# Fitting a minibinder to an OmpA-like domain

A tryptophan sits on an exposed β-sheet of this target, an OmpA-like domain-containing protein from Burkholderiaceae. Around its broad ring lie hydrophobic side chains, an arginine and an aspartate, and a 64-residue minibinder is modelled with its own strands across them.

Target sequence: MTILARAISVAIWSCLSISMSSTACTVSEDLLDNAPFNSDVIPNEDRIKIAEMVIRARQWPDAGIRGIVTTSAYIGEANPQALAQRRAANLKEYLIQLGVRSENIWSDTHIISKPYPKDSAGYEGYLQIGLTLVPFCNDGCRHLCSDPHITPTSRALR

Starting binder: MTEEQREALAKEVLEKAREEAGVTPEDLDPDHYILVFVPGPEPGRYTAYLFKGKELLFRREVKV

Predicted starting complex, target first:
Amino acid sequence: MTILARAISVAIWSCLSISMSSTACTVSEDLLDNAPFNSDVIPNEDRIKIAEMVIRARQWPDAGIRGIVTTSAYIGEANPQALAQRRAANLKEYLIQLGVRSENIWSDTHIISKPYPKDSAGYEGYLQIGLTLVPFCNDGCRHLCSDPHITPTSRALR
Amino acid sequence: MTEEQREALAKEVLEKAREEAGVTPEDLDPDHYILVFVPGPEPGRYTAYLFKGKELLFRREVKV
């Protein structure tokens, strides 16, 4: 009893330890892409990608879908504040049509003064269309990090 | 962003949430929150979102 109870306690304690950064993860679906100059239209190519993102996010077991809309306008676009806001509204409306609840959609808008230089991930341009889908759960969604059918975006401690 | 950078930024954001926004130690139970980094308008800049369930507890721009 005592040796087995201590061994069980050590194993449970070790499993509950958060001192190692590899025990947590991030699960997300991400899009960052360019919009046509002066247009608030979400390109059809991006609409297809977004639908695929939502389809994959629906496969997250026991989790809701949260949307984070981050749209922008370049300062040289016409009425850039209003344009960024129209892009956000259009993207949010499309997410709602795809079945993401409106109360689970957050949006931010930005005005950009210069293009995004090409980075190691291949991003370049003004990148006015940004969308991140993340799960939400009562337990911080830790069960997704151990699910063999889920590929996390990051294994870093959150 | 690298895994190491993400971990460092996460620690910074959680500390700032406690210091600046009054987020409680109970809110920072790792079983109950989600922390998300969304790329901002410049390379190396992100917006961190700290959620507990449906509630946004803290939002902060960060830089690697």
């Amino acid at each position: 009893m005592t040796i087995l109870a201590r061994a069980i306690s050590v194993a449970i304690w070790s499993c509950l330890s958060i001192s190692m950064s590899s025990t947590a993860c991030t699960v997300s679906e991400d899009l960052l892409d360019n919009a046509p100059f002066n247009s608030d239209v979400i390109p059809n190519e991006d609409r297809i990608k977004i639908a695929e993102m939502v389809i994959r996010a629906r496969q997250w077991p026991d989790a809701g879908i949260r949307g984070i809309v981050t749209t922008s306008a370049y300062i040289g676009e016409a009425n850039p504040q209003a344009l960024a806001q129209r892009r956000a509204a259009n993207l949010k409306e499309y997410l709602i049509q795809l079945g993401v609840r409106s109360e689970n959609i957050w949006s931010d808008t930005h005005i950009i003064s210069k293009p995004y230089p090409k980075d190691s991930a291949g991003y370049e341009g003004y990148l006015q269309i940004g969308l991140t889908l993340v799960p939400f759960c009562n337990d911080g969604c830790r069960h997704l990090c151990s699910d063999p059918h889920i590929t996390p975006t990051s294994r870093a401690l959150r | 962003m690298t895994e190491e950078q993400r971990e460092a930024l996460a620690k910074e954001v959680l500390e700032k949430a406690r210091e600046e926004a009054g987020v409680t130690p109970e809110d920072l139970d790792p079983d109950h929150y989600i922390l998300v980094f969304v790329p901002g308008p410049e390379p190396g800049r992100y917006t961190a979102y700290l959620f507990k369930g449906k509630e946004l507890l803290f939002r902060r721009e960060v830089k690697v």

Each round makes one substitution in the template, the best design so far. All the structures and binding effects described here are computed by a prediction model, and none is measured in a laboratory.

1. What does Leu56→Ala do, where the binder's third strand rests a leucine on the target's Trp106? Predicted binding is reduced, so leucine stays. Alanine still touches the tryptophan but probably covers less of its ring, and the binder's Asp31 and Ile34 also lose packing contacts.

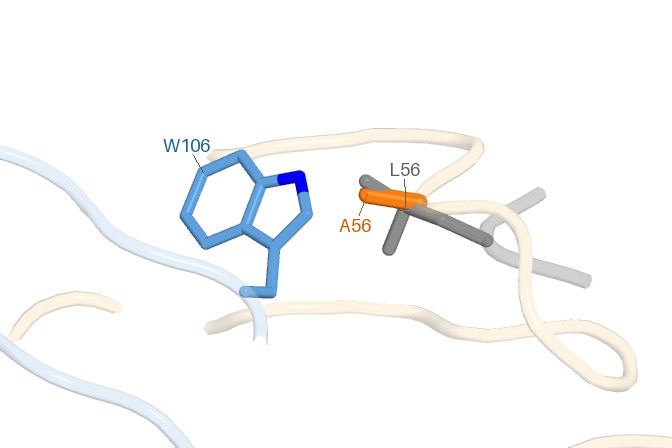
Leu56→Ala beside the target's Trp106, with the old side chain in gray, the new one in orange and the target in blue. These views use one predicted model apiece and draw its polar contacts as dashes; the text follows the consensus of the predictions, so the two can differ.

2. How does Lys54→Gln fare? This binder loop lysine lies against the target's Phe136, close to the like charge of Arg101. Predicted binding is essentially unchanged, and the template keeps lysine. Glutamine holds on to Phe136 and hydrogen-bonds to the target's Asn104, which suggests that the repulsion it removes costs little.

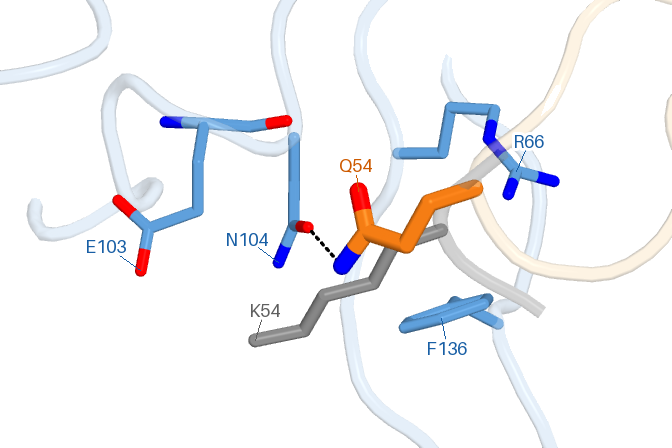
Lys54→Gln with the target's Arg66, Glu103, Asn104 and Phe136.

3. What follows from Glu3→Trp in the binder's helix? The glutamate packs against the target's Ser154 and Ala156, hydrogen-bonding to the serine and to the alanine's backbone. The substitution is predicted to destabilize the complex and is dropped. Tryptophan leans on the target's Arg155 and Ala156, but that packing apparently cannot repay the lost hydrogen bonds.

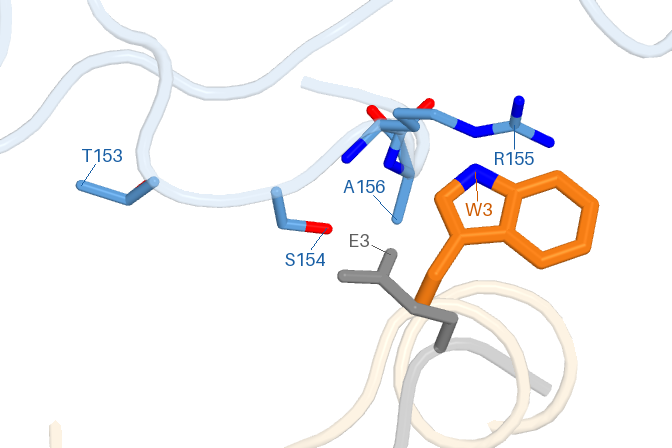
Glu3→Trp alongside target residues Thr153 to Ala156.

4. Does Gly53→Ser matter, in a binder loop whose backbone hydrogen-bonds to the target's Arg66? Predicted binding stays level, and glycine remains. Serine makes the same bond, as one might expect of an interaction that needs no side chain.

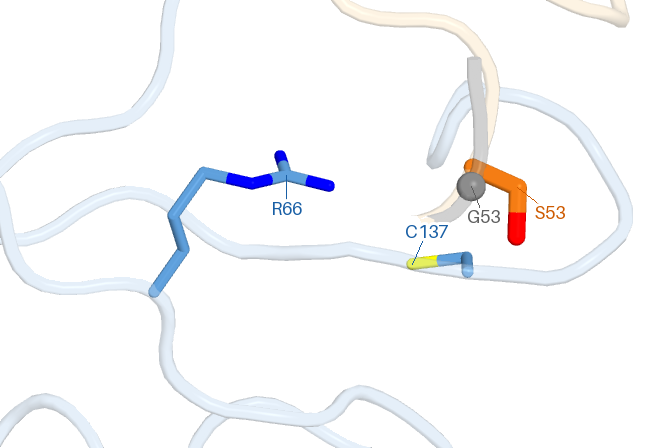
Gly53→Ser near the target's Arg66 and Cys137.

5. What happens with Asp31→Pro? This binder loop aspartate forms a salt bridge with the target's Arg142 and pairs its backbone with that of Gly140. Predicted binding is reduced, and the template stands. The model cannot place this variant reliably, so its contacts are unknown. Proline lacks both a charge and a backbone NH, and either loss could matter.

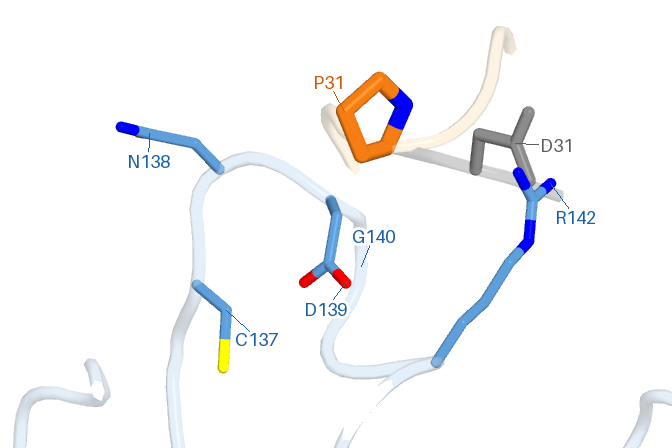
Asp31→Pro with the target's Asp139, Gly140 and Arg142.

6. What is the effect of Phe51→Tyr, on the binder's second strand, where the ring nestles among the target's Arg66, Ile68 and Trp106? It is predicted to destabilize the complex severely, so phenylalanine stays. No trustworthy arrangement of the two proteins emerges. Tyrosine adds only a hydroxyl, which suggests a snug site with no room or no partner for a polar tip.

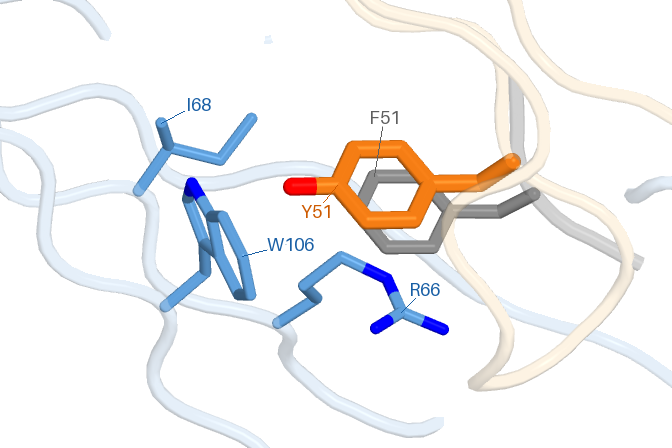
Phe51→Tyr among the target's Arg66, Ile68 and Trp106.

7. How does Asp31→Asn compare, given the aspartate's salt bridge to the target's Arg142 and backbone bond to Gly140? Predicted binding is about the same, and aspartate is retained. Asparagine preserves the backbone bond and hydrogen-bonds to Arg142. A neutral group of similar shape seems able to stand in for the charge.

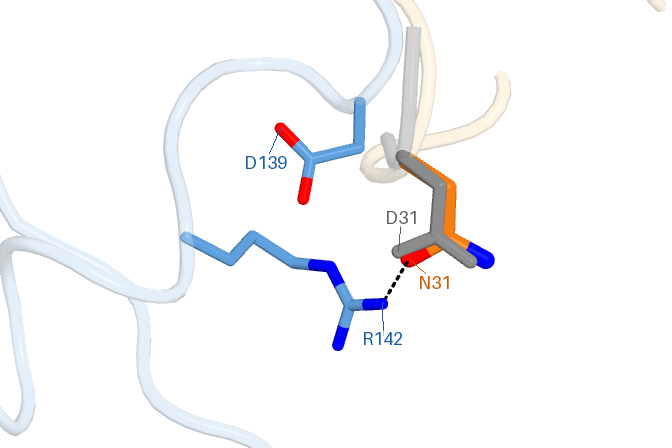
Asp31→Asn beside the target's Asp139 and Arg142.

8. What comes of Glu7→Ser, at a binder helix position that only grazes the target's Ala156 and Leu157? There is no appreciable change in predicted binding, and the template is kept. Serine hydrogen-bonds to the backbone of Leu157, but at the rim of an interface such a bond may do little more than replace one to water.

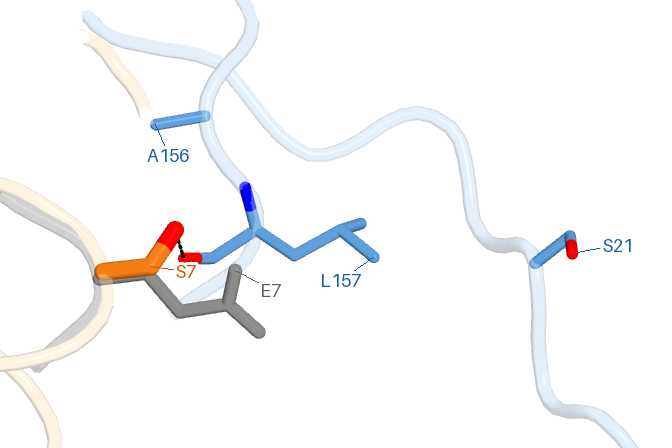
Glu7→Ser with the target's Ser21, Ala156 and Leu157.

9. What does Ile34→Gln do on the binder's first strand, where isoleucine touches the target's Gly140 and Cys141? Predicted binding is improved, and this design becomes the template. Glutamine packs against the target's Val134 and hydrogen-bonds to Arg66 and the backbone of Pro135. Its amide can both donate and accept hydrogen bonds, so it probably satisfies groups that isoleucine cannot, though contacts also shift elsewhere.

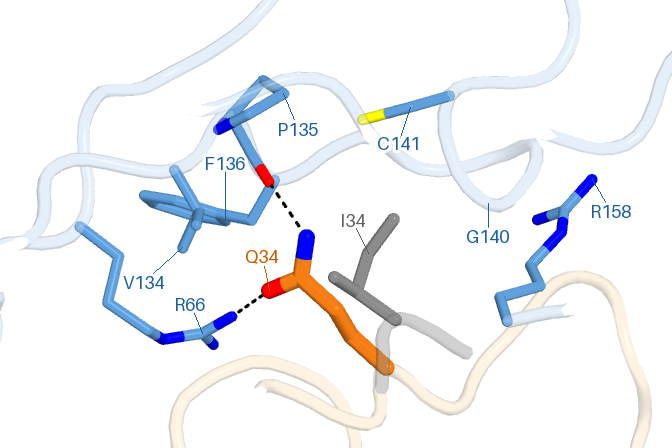
Ile34→Gln amid the target's Arg66, Val134, Pro135, Gly140 and Cys141.

10. How does the complex respond to Val38→Asp, further along that strand, where valine sits on the target's Ile68, Thr70 and Thr132? Predicted binding is sharply reduced, and valine stays. Aspartate hydrogen-bonds to both threonines but gives up the packing on Ile68. The likely problem is burial: stripping water from a carboxylate costs more than neutral hydroxyls return.

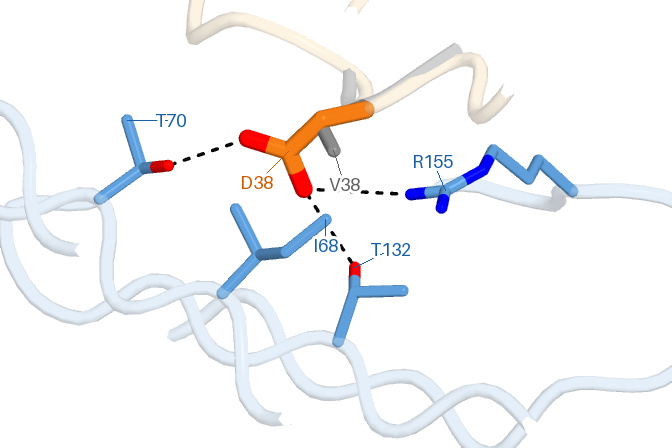
Val38→Asp with the target's Ile68, Thr70 and Thr132.

11. What about Asp31→His? In the current template, the aspartate touches the target's Asp139 and keeps its salt bridge to Arg142. Histidine is predicted to destabilize the complex and is set aside, although it packs against Arg142 and hydrogen-bonds to it. Since neutral asparagine is tolerated in the earlier template, the ring's bulk or shape is a likelier cause than lost charge alone.

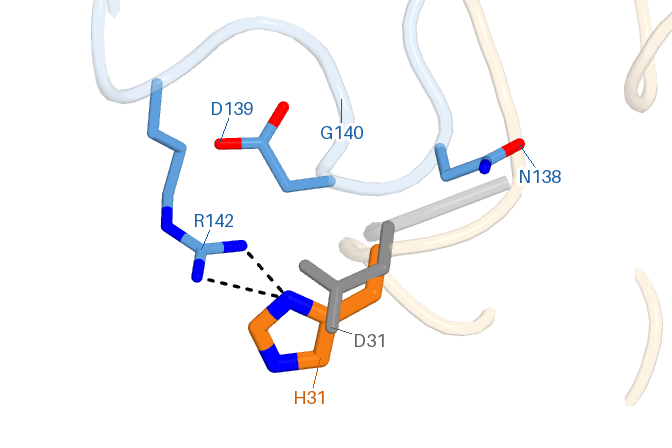
Asp31→His near the target's Asn138, Asp139, Gly140 and Arg142.

12. Where does Tyr49→Trp lead? On the binder's second strand, tyrosine contacts the target's Ile68 and Asp108, hydrogen-bonding to the latter. The substitution is predicted to stabilize the complex and joins Gln34 in the template. Tryptophan loses the hydrogen bond but keeps both neighbours and reaches the target's Trp106. Broader nonpolar coverage probably explains the gain, perhaps helped by a new backbone bond between binder Pro41 and target Leu127.

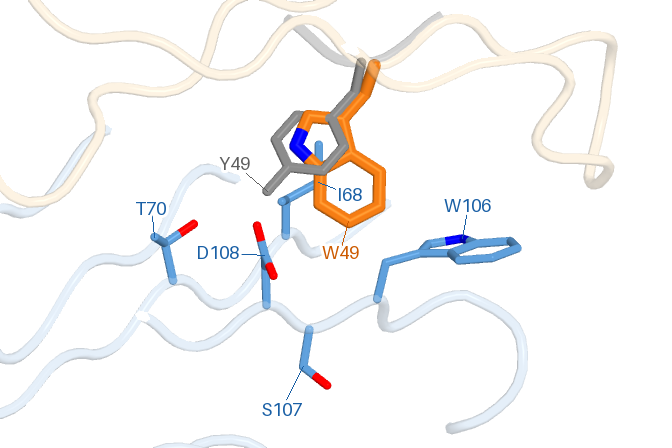
Tyr49→Trp with the target's Ile68, Trp106 and Asp108.

13. Does Gly40→Leu make a difference, at a binder loop glycine that scarcely reaches the target's Leu127? Predicted binding holds steady, so glycine is kept. Leucine meets the target's His110, while the binder's neighbouring Pro41 loses its backbone bond to Leu127. The gain and the loss may cancel.

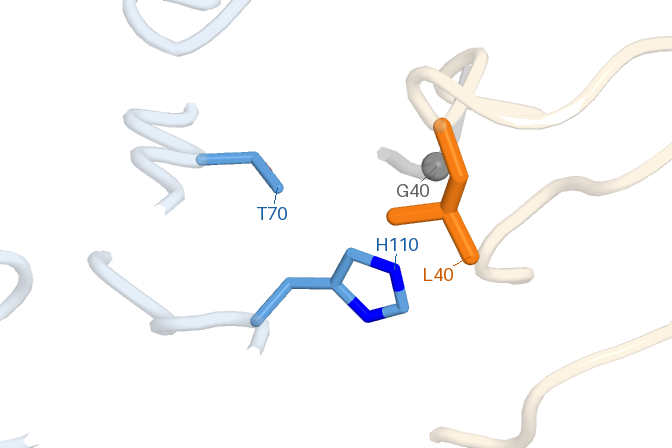
Gly40→Leu beside the target's Thr70 and His110.

14. What results from Arg59→Lys, where the binder's third strand forms a salt bridge with the target's Asp108? Predicted binding is much as before, and arginine remains. Lysine makes the same bridge, so either positive group appears to serve.

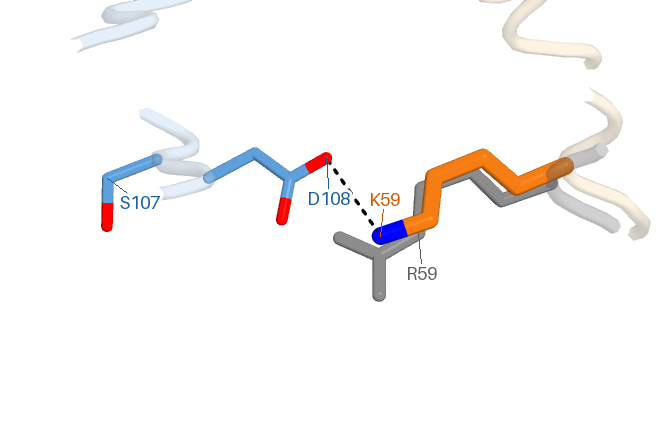
Arg59→Lys with the target's Ser107 and Asp108.

15. How does Lys54→Glu play out, reversing the charge of the binder residue that touches the target's Phe136 near Arg101? Predicted binding hardly moves, and the template is unaltered. Glutamate leaves Phe136 and only brushes the target's Trp106. Neither the packing nor the charge here seems to count for much.

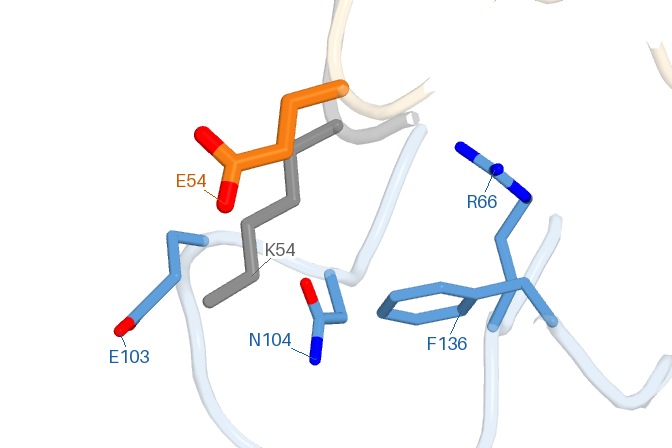
Lys54→Glu near the target's Arg66, Glu103, Asn104 and Phe136.

16. And Lys54→His, which puts a ring in place of that same lysine by the target's Phe136 and Arg101? Predicted binding is again effectively unchanged, and lysine stays. Like glutamine, histidine contacts Phe136 and hydrogen-bonds to the target's Asn104. Such different residues giving similar results points to a permissive position.

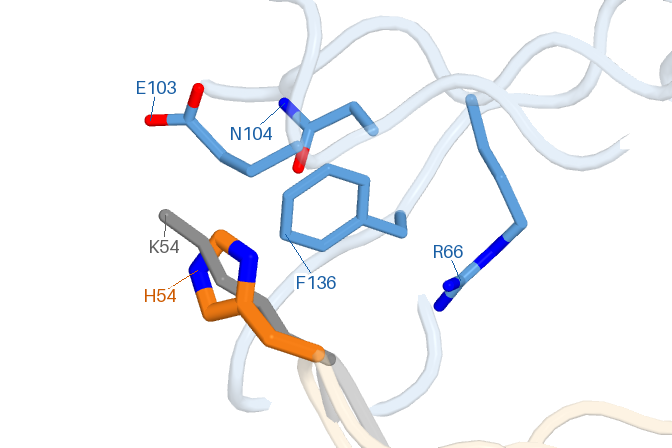
Lys54→His with the target's Arg66, Glu103, Asn104 and Phe136.

17. What does Pro41→Lys bring? This binder loop proline lies against the target's His110 and Ile112 and shares a backbone bond with Leu127. Predicted binding is comparable, so proline is retained. Lysine touches the target's Leu32, Ile112 and Leu127 and hydrogen-bonds to the backbones of Thr70 and Leu127. The binder's Pro43 changes partners too, suggesting that this loop has alternative fits of similar worth.

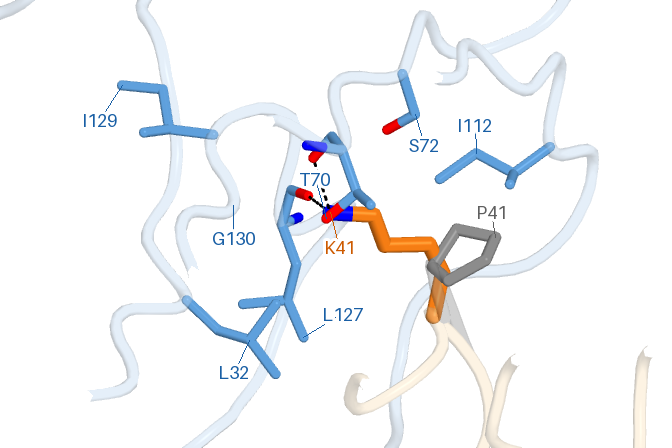
Pro41→Lys among the target's Leu32, Thr70, Ile112 and Leu127.

18. What is the result of Glu61→Arg, where the binder's third strand holds a negative charge near the target's Asp108? Predicted binding shows no real change, and glutamate stays. Arginine forms a salt bridge with Asp108, hydrogen-bonds to the backbone of the target's Thr109 and rests on His110. These contacts look favorable and do not explain the flat result.

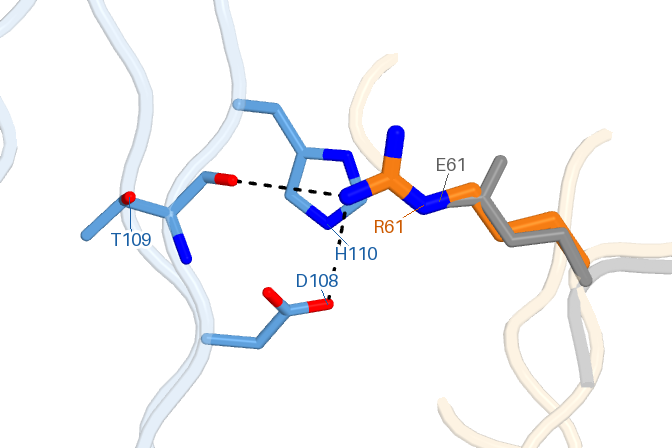
Glu61→Arg beside the target's Asp108, Thr109 and His110.

19. How does Leu35→Arg fare, at a position on the binder's first strand that makes only glancing contact with the target's Arg158? Predicted binding is reduced, and leucine is kept. The new arginine packs against Arg158 and hydrogen-bonds to its backbone. Bringing positive side chains together, or losing leucine's packing within the binder, may outweigh that bond.

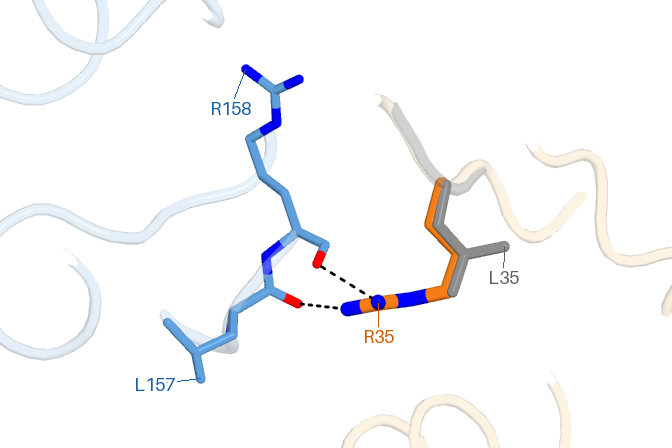
Leu35→Arg with the target's Leu157 and Arg158.

The best design overall carries Ile34→Gln and Tyr49→Trp, and its predicted binding is greatly improved over the start, with a confidently modelled interface.

Final binder: MTEEQREALAKEVLEKAREEAGVTPEDLDPDHYQLVFVPGPEPGRYTAWLFKGKELLFRREVKV

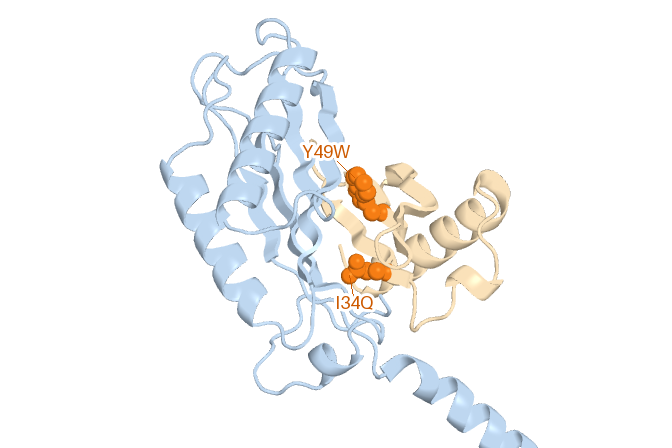
The whole final complex, with the target in pale blue, the binder in pale orange and the substituted Gln34 and Trp49 side chains as orange spheres.

So what does this target want from a binder? The predictions favor a nonpolar centre over the target's Ile68, Trp106 and Val134, supplied by the binder's Val36, Val38, Trp49, Phe51 and Leu56. Tryptophan is preferred to tyrosine at 49, and leucine to alanine at 56. Above all, they argue against adding polarity here, since aspartate at 38 and tyrosine at 51 bring the largest predicted losses.

Around that centre, the predictions favor well-placed polar groups. These are glutamine at binder position 34, reaching the target's Arg66 and Pro135 backbone, and a compact aspartate or asparagine at 31, facing the target's Gly140 and Arg142. Glutamate at binder position 3, which hydrogen-bonds to the target's C-terminal tail, does better than tryptophan. Proline or histidine at 31 and arginine at 35 are best avoided.

Either arginine or lysine suits binder position 59, opposite the target's Asp108, and positions 7, 40, 41, 53, 54 and 61 accept the substitutions tried without predicted benefit. An extra hydrogen bond or salt bridge at these edges earns little in the model, so the priority is to keep the hydrophobic centre well covered and the polar groups beside it paired.